Designing a nanobody against a winged helix-turn-helix regulator

An aspartate sits in a short loop just past the end of a helix, placing a negative charge beside a row of backbone carbonyls. It marks the site on our target, a winged helix-turn-helix transcriptional regulator from Pseudomonadota.

The target sequence: MKAIAHPLRLKILCVLGEDQVSVQEIVEAVGTSQSNISQHLAILRDKGILSARKDANRVFYRVSDRRTLRLILLMREVFCGIPAPT

The starting nanobody: QVQLVESGGGLVQAGGSLRLSCAASGRYSSLKDAGWFRQAPGKEREFVAAIRLRIGSTYYADSVKGRFTISRDNAKNTVYLQMNSLKPEDTAVYYCAAAESSRGPGTTPEDFDYWGQGTQVTVSS

Here is the predicted structure of the unmutated complex.
């Protein structure tokens, strides 16, 4: 829980949701520098919350910790500002 | 079960604009990606644009960057392609495509599960 108590890391988790999202997509969605995003992605990966996959010139991240994913999905409308799927 | 229906095609002079719509019916909420492809006679179907429906990230073929804009309205279950500064080489049948699962930007036909029947766009000089 401490790893997701940071506002920027929570935004990153909201952008990821259930999906595999590239670093470029995360940077564009969150609206801060790539170096700042990469730093937070590294923290989340080192904590075992995210996993990364390389595909050609792009790196994709996903939420790999199941408890974290369930928390994000349960709270996404309140914390992420994204409507629940219909 | 998703059905896709394109509209908005037609004949336009070079330099003109058209807006294509792709209405989805059925389980729209199951879709993760949408895109536009085009196919001119005697040529292979080529990628035009794609959008991640949840987060809105967009991707474009180099030949259309700066001229075309893909967008979506998730409340209307509709995806759009705004085509500006049209050229004769943009003449093709345009197809809407959608996918329930995406492991990256959908830029090849194999990345998409559902297809519309296409709408003709003709750009005269």
């Amino acid at each position: 829980m401490k790893a997701i108590a940071h506002p920027l890391r929570l935004k990153i988790l909201c952008v990821l949701g259930e999906d595999q999202v590239s670093v470029q997509e995360i940077v564009e969605a969150v609206g801060t520098s790539q170096s700042n995003i990469s730093q937070h992605l590294a923290i989340l990966r080192d904590k075992g919350i995210l996993s990364a996959r390389k595909d050609a010139n792009r790196v994709f991240y996903r939420v790999s910790d199941r408890r974290t994913l369930r928390l994000i999905l349960l709270m996404r409308e309140v914390f992420c500002g994204i409507p629940a799927p219909t | 079960q998703v059905q896709l229906v394109e509209s908005g095609g037609g004949l336009v002079q070079a330099g003109g604009s058209l807006r294509l719509s792709c209405a989805a019916s059925g389980r729209y909420s199951s879709l993760k990606d949408a895109g536009w492809f085009r196919q001119a006679p005697g040529k292979e179907r080529e990628f035009v644009a794609a959008i991640r429906l949840r987060i809105g990230s967009t991707y474009y073929a180099d030949s259309v960057k700066g001229r075309f804009t893909i967008s979506r309205d998730n409340a209307k279950n509709t995806v759009y392609l705004q085509m500006n500064s049209l050229k004769p080489e943009d003449t093709a049948v345009y197809y809407c495509a959608a996918a329930e699962s995406s492991r990256g930007p959908g830029t090849t036909p194999e990345d998409f599960d559902y297809w519309g029947q296409g709408t003709q766009v003709t750009v005269s000089s």

Every structure and binding outcome here was computed, not measured. Numbering runs sequentially along each chain and follows no antibody scheme.

In the starting model, the nanobody's Lys32 in CDR1 and Arg54 in CDR2 formed salt bridges with that aspartate, Asp19. Its Arg52, Ser57 and Tyr59 gathered around target Glu25, while Arg103 in CDR3 reached target Arg53. Each trial mutated the parent sequence, meaning the best nanobody so far, and only predicted improvements were carried forward.

Introducing I55N and G104S gave a predicted decline in binding. Binder Ile55 had brushed target Val15, Val21 and Glu25, and Gly104 had grazed target Phe60. The variant could not be placed reliably, and such light contacts did not explain why.

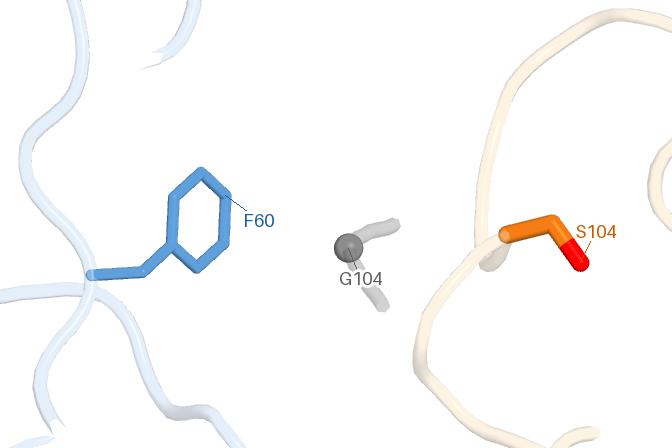
G104S laid onto the parent's pose near target Phe60, with the old residue gray, the new one orange and the target blue. Only one of the repeated predictions is pictured each time, with dashes for its possible hydrogen bonds; the text goes by what most predictions agree on, which may be fewer bonds.

The predicted effect of R54G with Y59F was weaker binding. Besides its salt bridge, binder Arg54 had hydrogen-bonded to the backbone of target Cys14, Val15 and Leu16, and Tyr59 to target Glu25. Glycine and phenylalanine lack the groups for those bonds, so either could have been why no dependable pose emerged.

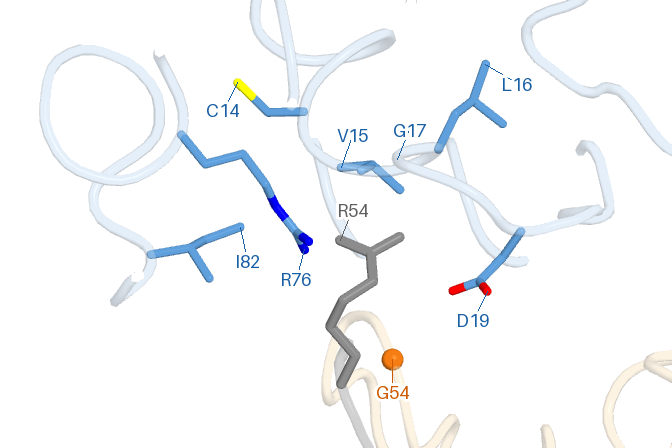
R54G near target Cys14, Val15, Leu16 and Asp19.

As I read the prediction, R103Y was a loss for binding. Binder Arg103 had used its backbone to hydrogen-bond to target Arg53. Tyrosine could offer the same bond, so the variant's uncertain placement suggested that side-chain shape or charge mattered too.

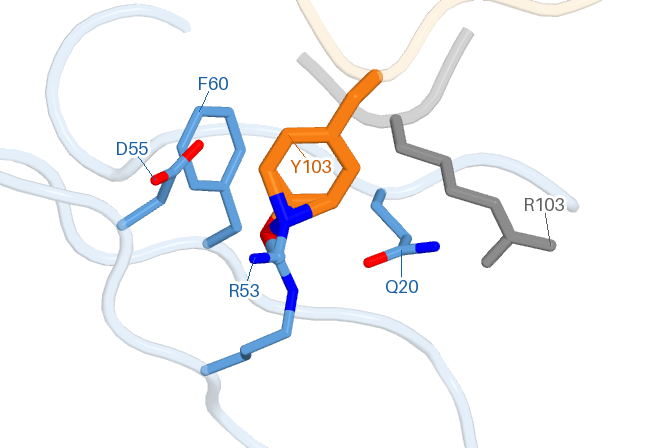
R103Y near target Gln20, Arg53, Asp55 and Phe60.

With R54W, predicted binding weakened, and the model found no convincing fit. Tryptophan is large, but it has no charge for target Asp19 and probably could not match arginine's fan of hydrogen-bond donors at the helix end.

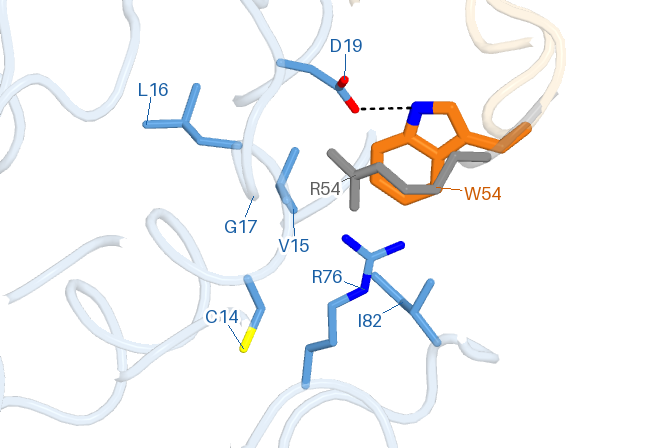
R54W near target Cys14, Val15, Leu16 and Asp19.

The variant carrying I55R and R103I showed reduced computed binding. It put a charge where the binder had brushed the target's valines, and a branched hydrophobic residue beside target Arg53. Its pose was unclear, and either mutation could have been responsible.

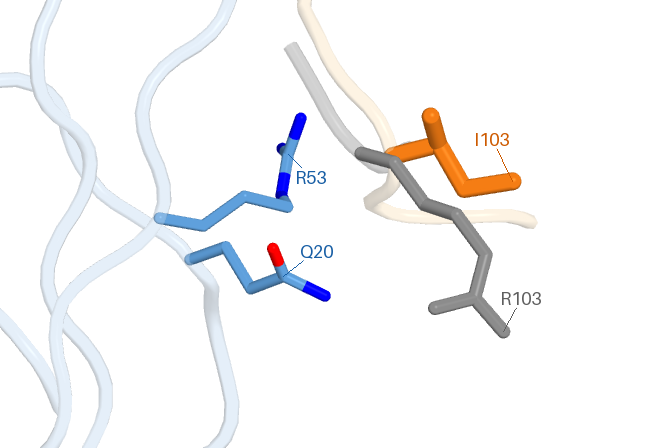
R103I on the parent's pose, near target Gln20 and Arg53.

Introducing Y59L brought a predicted improvement in binding. This CDR2 tyrosine had rested against target Glu25 and hydrogen-bonded to it, whereas leucine only grazed target Arg58. Binder Ser57 gained its own hydrogen bond to Glu25, perhaps because the smaller neighbour left room. Y59L entered the parent sequence.

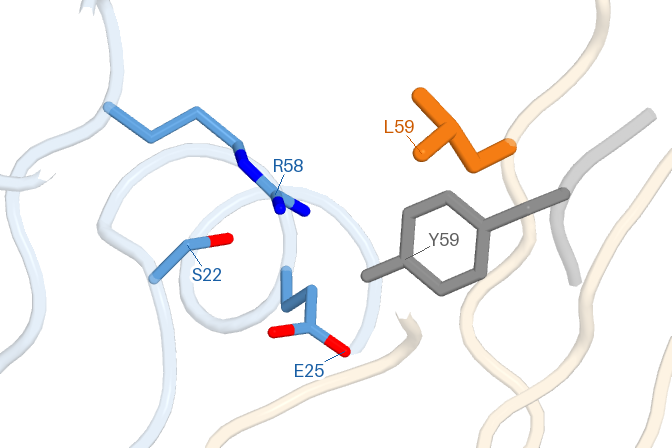
Y59L near target Ser22, Glu25 and Arg58.

The expected effect of R54H with T58E was much weaker binding, with no trustworthy pose. Histidine is shorter than arginine and mostly neutral, so it probably could not hold both the target's helix end and Asp19. Binder Thr58 had lightly touched target Glu28, which might also repel a glutamate.

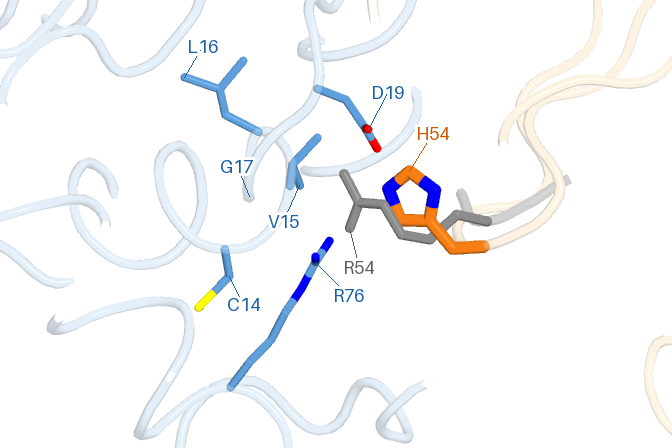
R54H near target Cys14, Val15, Leu16 and Asp19.

Judging by the model, P105Y was a loss for binding. Pro105 in CDR3 had lain against target Glu25 while its backbone hydrogen-bonded to target Arg58. The variant found no settled position, possibly because an aromatic ring was too bulky there.

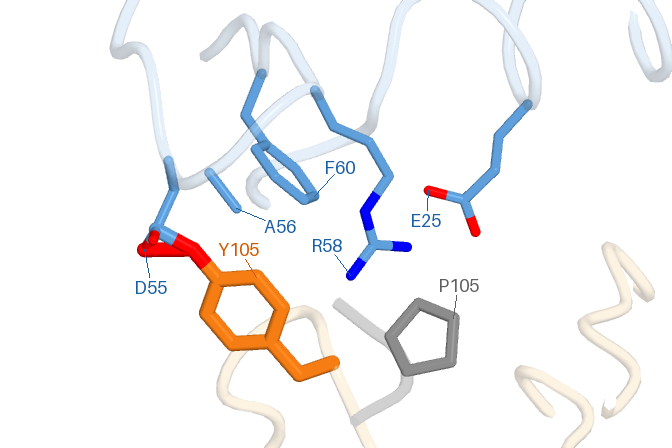
P105Y near target Glu25, Arg58 and Phe60.

With R52L and P105A, predicted binding fell sharply and the pose became uncertain. Binder Arg52 had made a salt bridge with target Glu25 and a hydrogen bond to the backbone of target Gln20. A leucine side chain can make neither, and alanine at 105 may have reduced packing as well.

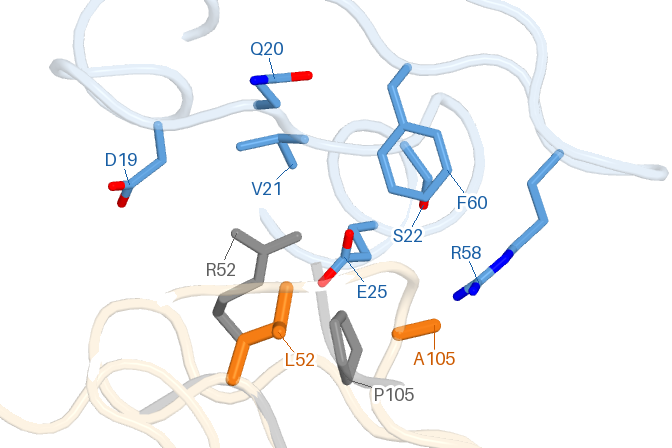
R52L and P105A on the parent's pose, near target Gln20, Glu25 and Arg58.

The P105L and T108R variant showed improved binding in the model. Binder Leu105 kept proline's contacts with target Glu25 and Arg58, position 108 had no stable partner before or after, and binder Ser102 stopped resting on target Asp19. These contacts did not explain the gain. Both mutations were kept.

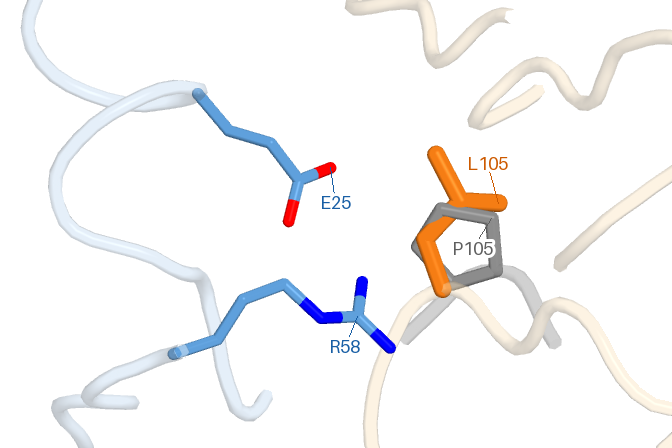
P105L near target Glu25 and Arg58.

Introducing D33N, G104S and T107D improved predicted binding. Binder Ser104 settled against target Phe60, which glycine had only skimmed. Position 33 still lacked a steady contact, and 107 still only grazed target Arg58. Elsewhere, binder Arg52 gained a salt bridge with target Asp19, and binder Arg103 left target Arg53 for a backbone-to-backbone hydrogen bond with Gln20. Separating those positive charges may have helped, though no single mutation could be credited. All three joined the parent sequence.

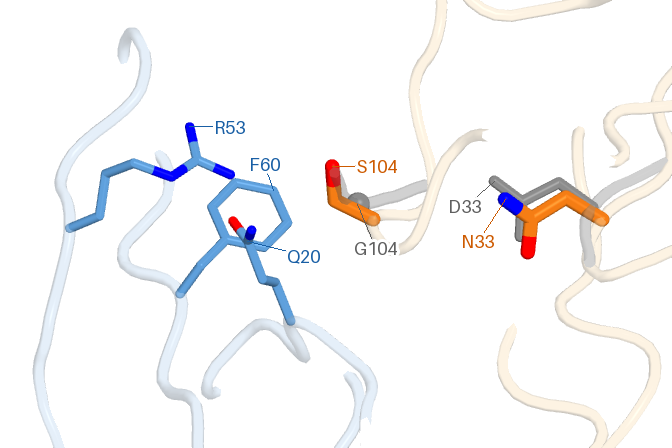
G104S and D33N, with target Gln20, Arg53 and Phe60.

The predicted effect of F112Y was far weaker binding. Phe112 in CDR3 had no lasting contact with the target, yet adding a hydroxyl left the complex without a reliable pose. The contacts offered no explanation, although an effect on loop shape was conceivable.

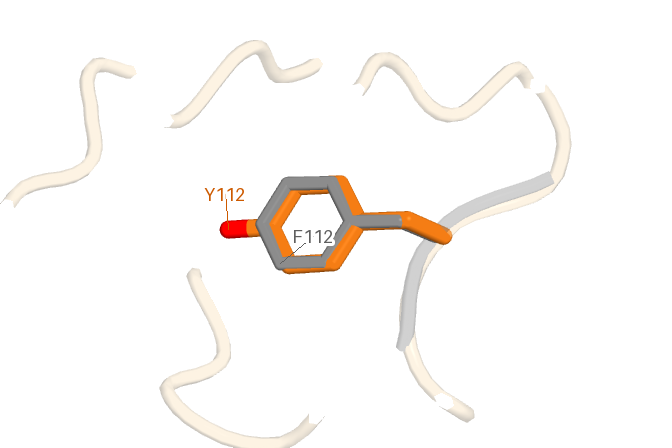
F112Y on the parent's pose, with no target residue close enough to draw.

As I read the model, R54N, R103Y and L105M together were a large loss for binding, and no clear pose remained. Binder Arg103 had been engaging target Glu18, Asp19 and Gln20, and Leu105 target Glu25 and Arg58. Asparagine's short reach and missing charge at binder position 54 fitted the earlier losses there, but all three could have contributed.

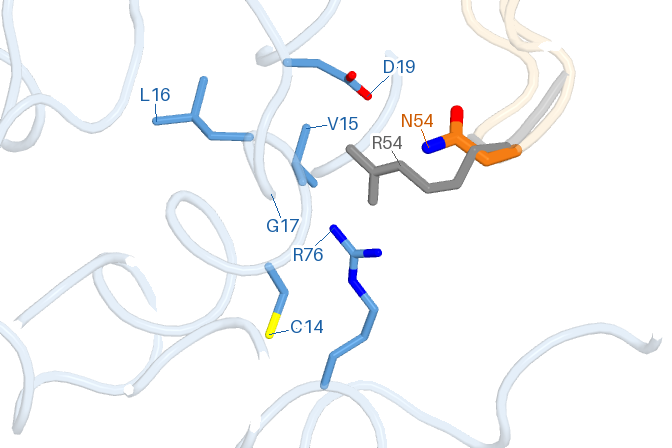
R54N on the parent's pose, near target Cys14, Val15, Leu16 and Asp19.

With S104Y and L105I, computed binding weakened greatly. Binder Tyr104 still leaned on target Phe60, and Ile105 kept the backbone bond to target Arg58. However, the packing between position 105 and target Glu25 disappeared, as did the salt bridge from binder Lys32 to target Asp19. Extra bulk or different branching in CDR3 may have disturbed the wider interface.

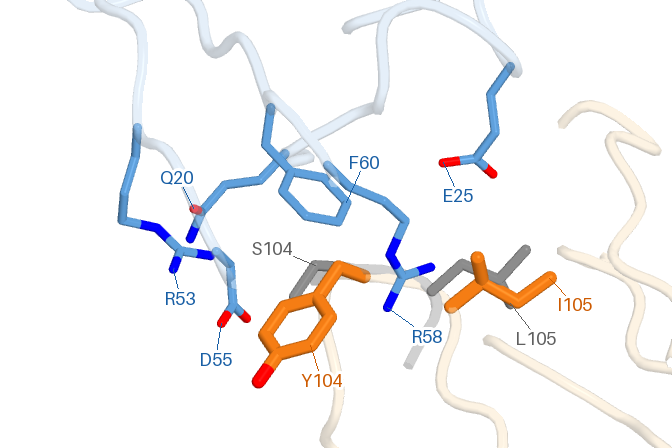
S104Y and L105I near target Glu25, Arg58 and Phe60.

The L105R and D107R variant showed greatly reduced predicted binding and could not be positioned with confidence. Both of the original binder residues had been near target Arg58, so repulsion from the new positive charges was a plausible cause, as was losing leucine's packing.

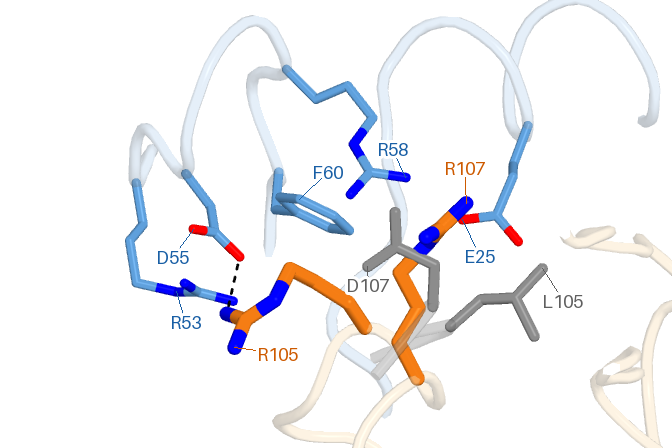
L105R and D107R near target Glu25, Asp55 and Arg58.

Introducing P109L and F112Y produced a predicted improvement in binding. Neither CDR3 position touched the target steadily before or after, but the pose shifted. Binder Ser102 now rested on target Asp19 and hydrogen-bonded to the Gln20 backbone. Binder Arg52 gained packing against target Glu25 while giving up Val21 and its Asp19 salt bridge, and binder Thr58 lost a hydrogen bond to target Glu28. F112Y alone had fared very poorly on this same parent, so replacing the proline may have let the loop rearrange and accommodate tyrosine. Both mutations were carried forward.

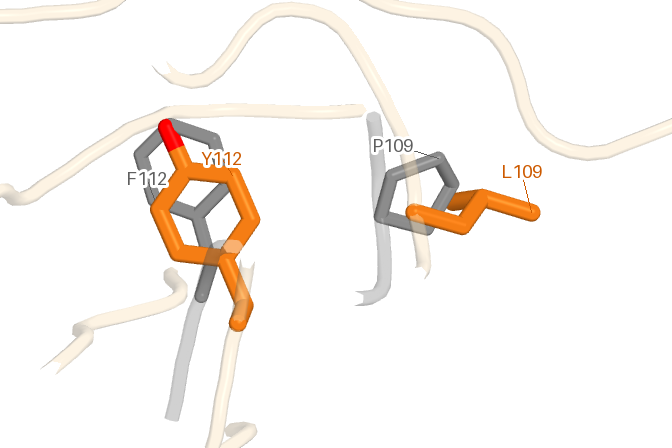
P109L and F112Y, with no target residue close enough to draw.

The expected effect of R103Y, S104K and L105D was much weaker binding, with no credible pose predicted. Binder Leu105 had been nestled among target Glu25, Arg58 and Phe60, where aspartate would remove hydrophobic surface and face another acid. Replacing binder Arg103, now back against target Arg53, or adding lysine where Ser104 grazed target Phe60 may also have hurt.

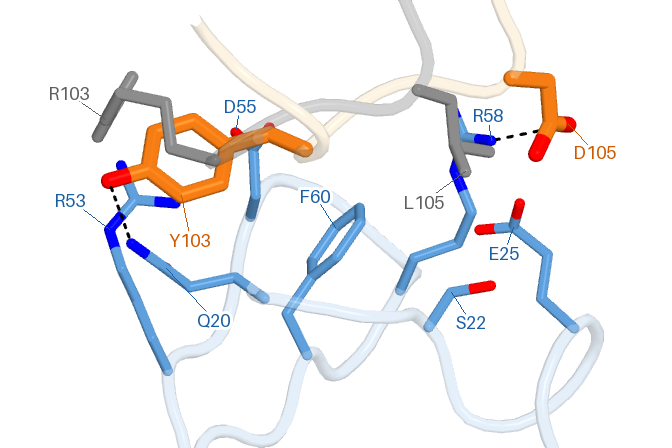
R103Y and L105D near target Glu25, Arg53, Arg58 and Phe60.

The best design overall carried D33N, Y59L, G104S, P105L, T107D, T108R, P109L and F112Y. It was predicted to bind far better than the starting nanobody, with a confidently modelled interface.

Its sequence: QVQLVESGGGLVQAGGSLRLSCAASGRYSSLKNAGWFRQAPGKEREFVAAIRLRIGSTLYADSVKGRFTISRDNAKNTVYLQMNSLKPEDTAVYYCAAAESSRSLGDRLEDYDYWGQGTQVTVSS

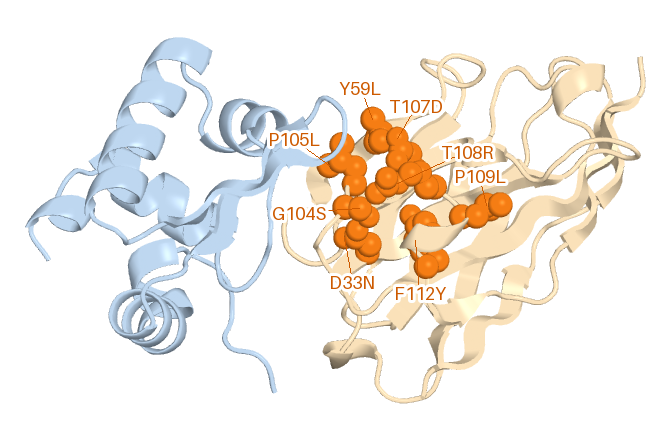
The final complex, with the target pale blue, the binder pale orange and the side chains that differ from the start as orange spheres.

Against this target, the predictions favored positive side chains facing the acidic patch. Binder Lys32 and Arg54 paired with target Asp19, with Arg54 also bonding to the helix end, while binder Arg52 and the hydroxyl of Ser57 held target Glu25. Nearby, leucine was preferred to tyrosine at binder position 59.

In CDR3, the favored design had serines at 102 and 104, kept Arg103, and set Leu105 against target Glu25, Arg58 and Phe60. Its Asp107 and Arg108 ended up in salt bridges with target Arg58 and Asp55 respectively, though neither bridge was present when those mutations arrived.

The predictions argued against replacing binder Arg54 or Arg103, putting aromatic bulk at 104 or 105, placing a charge at 105, or crowding target Arg58 with positive residues, although much of that evidence came from combined mutations. They favored binder Tyr112 only alongside Leu109, so even residues that make no steady contact with the target are best judged together with the rest of their loop.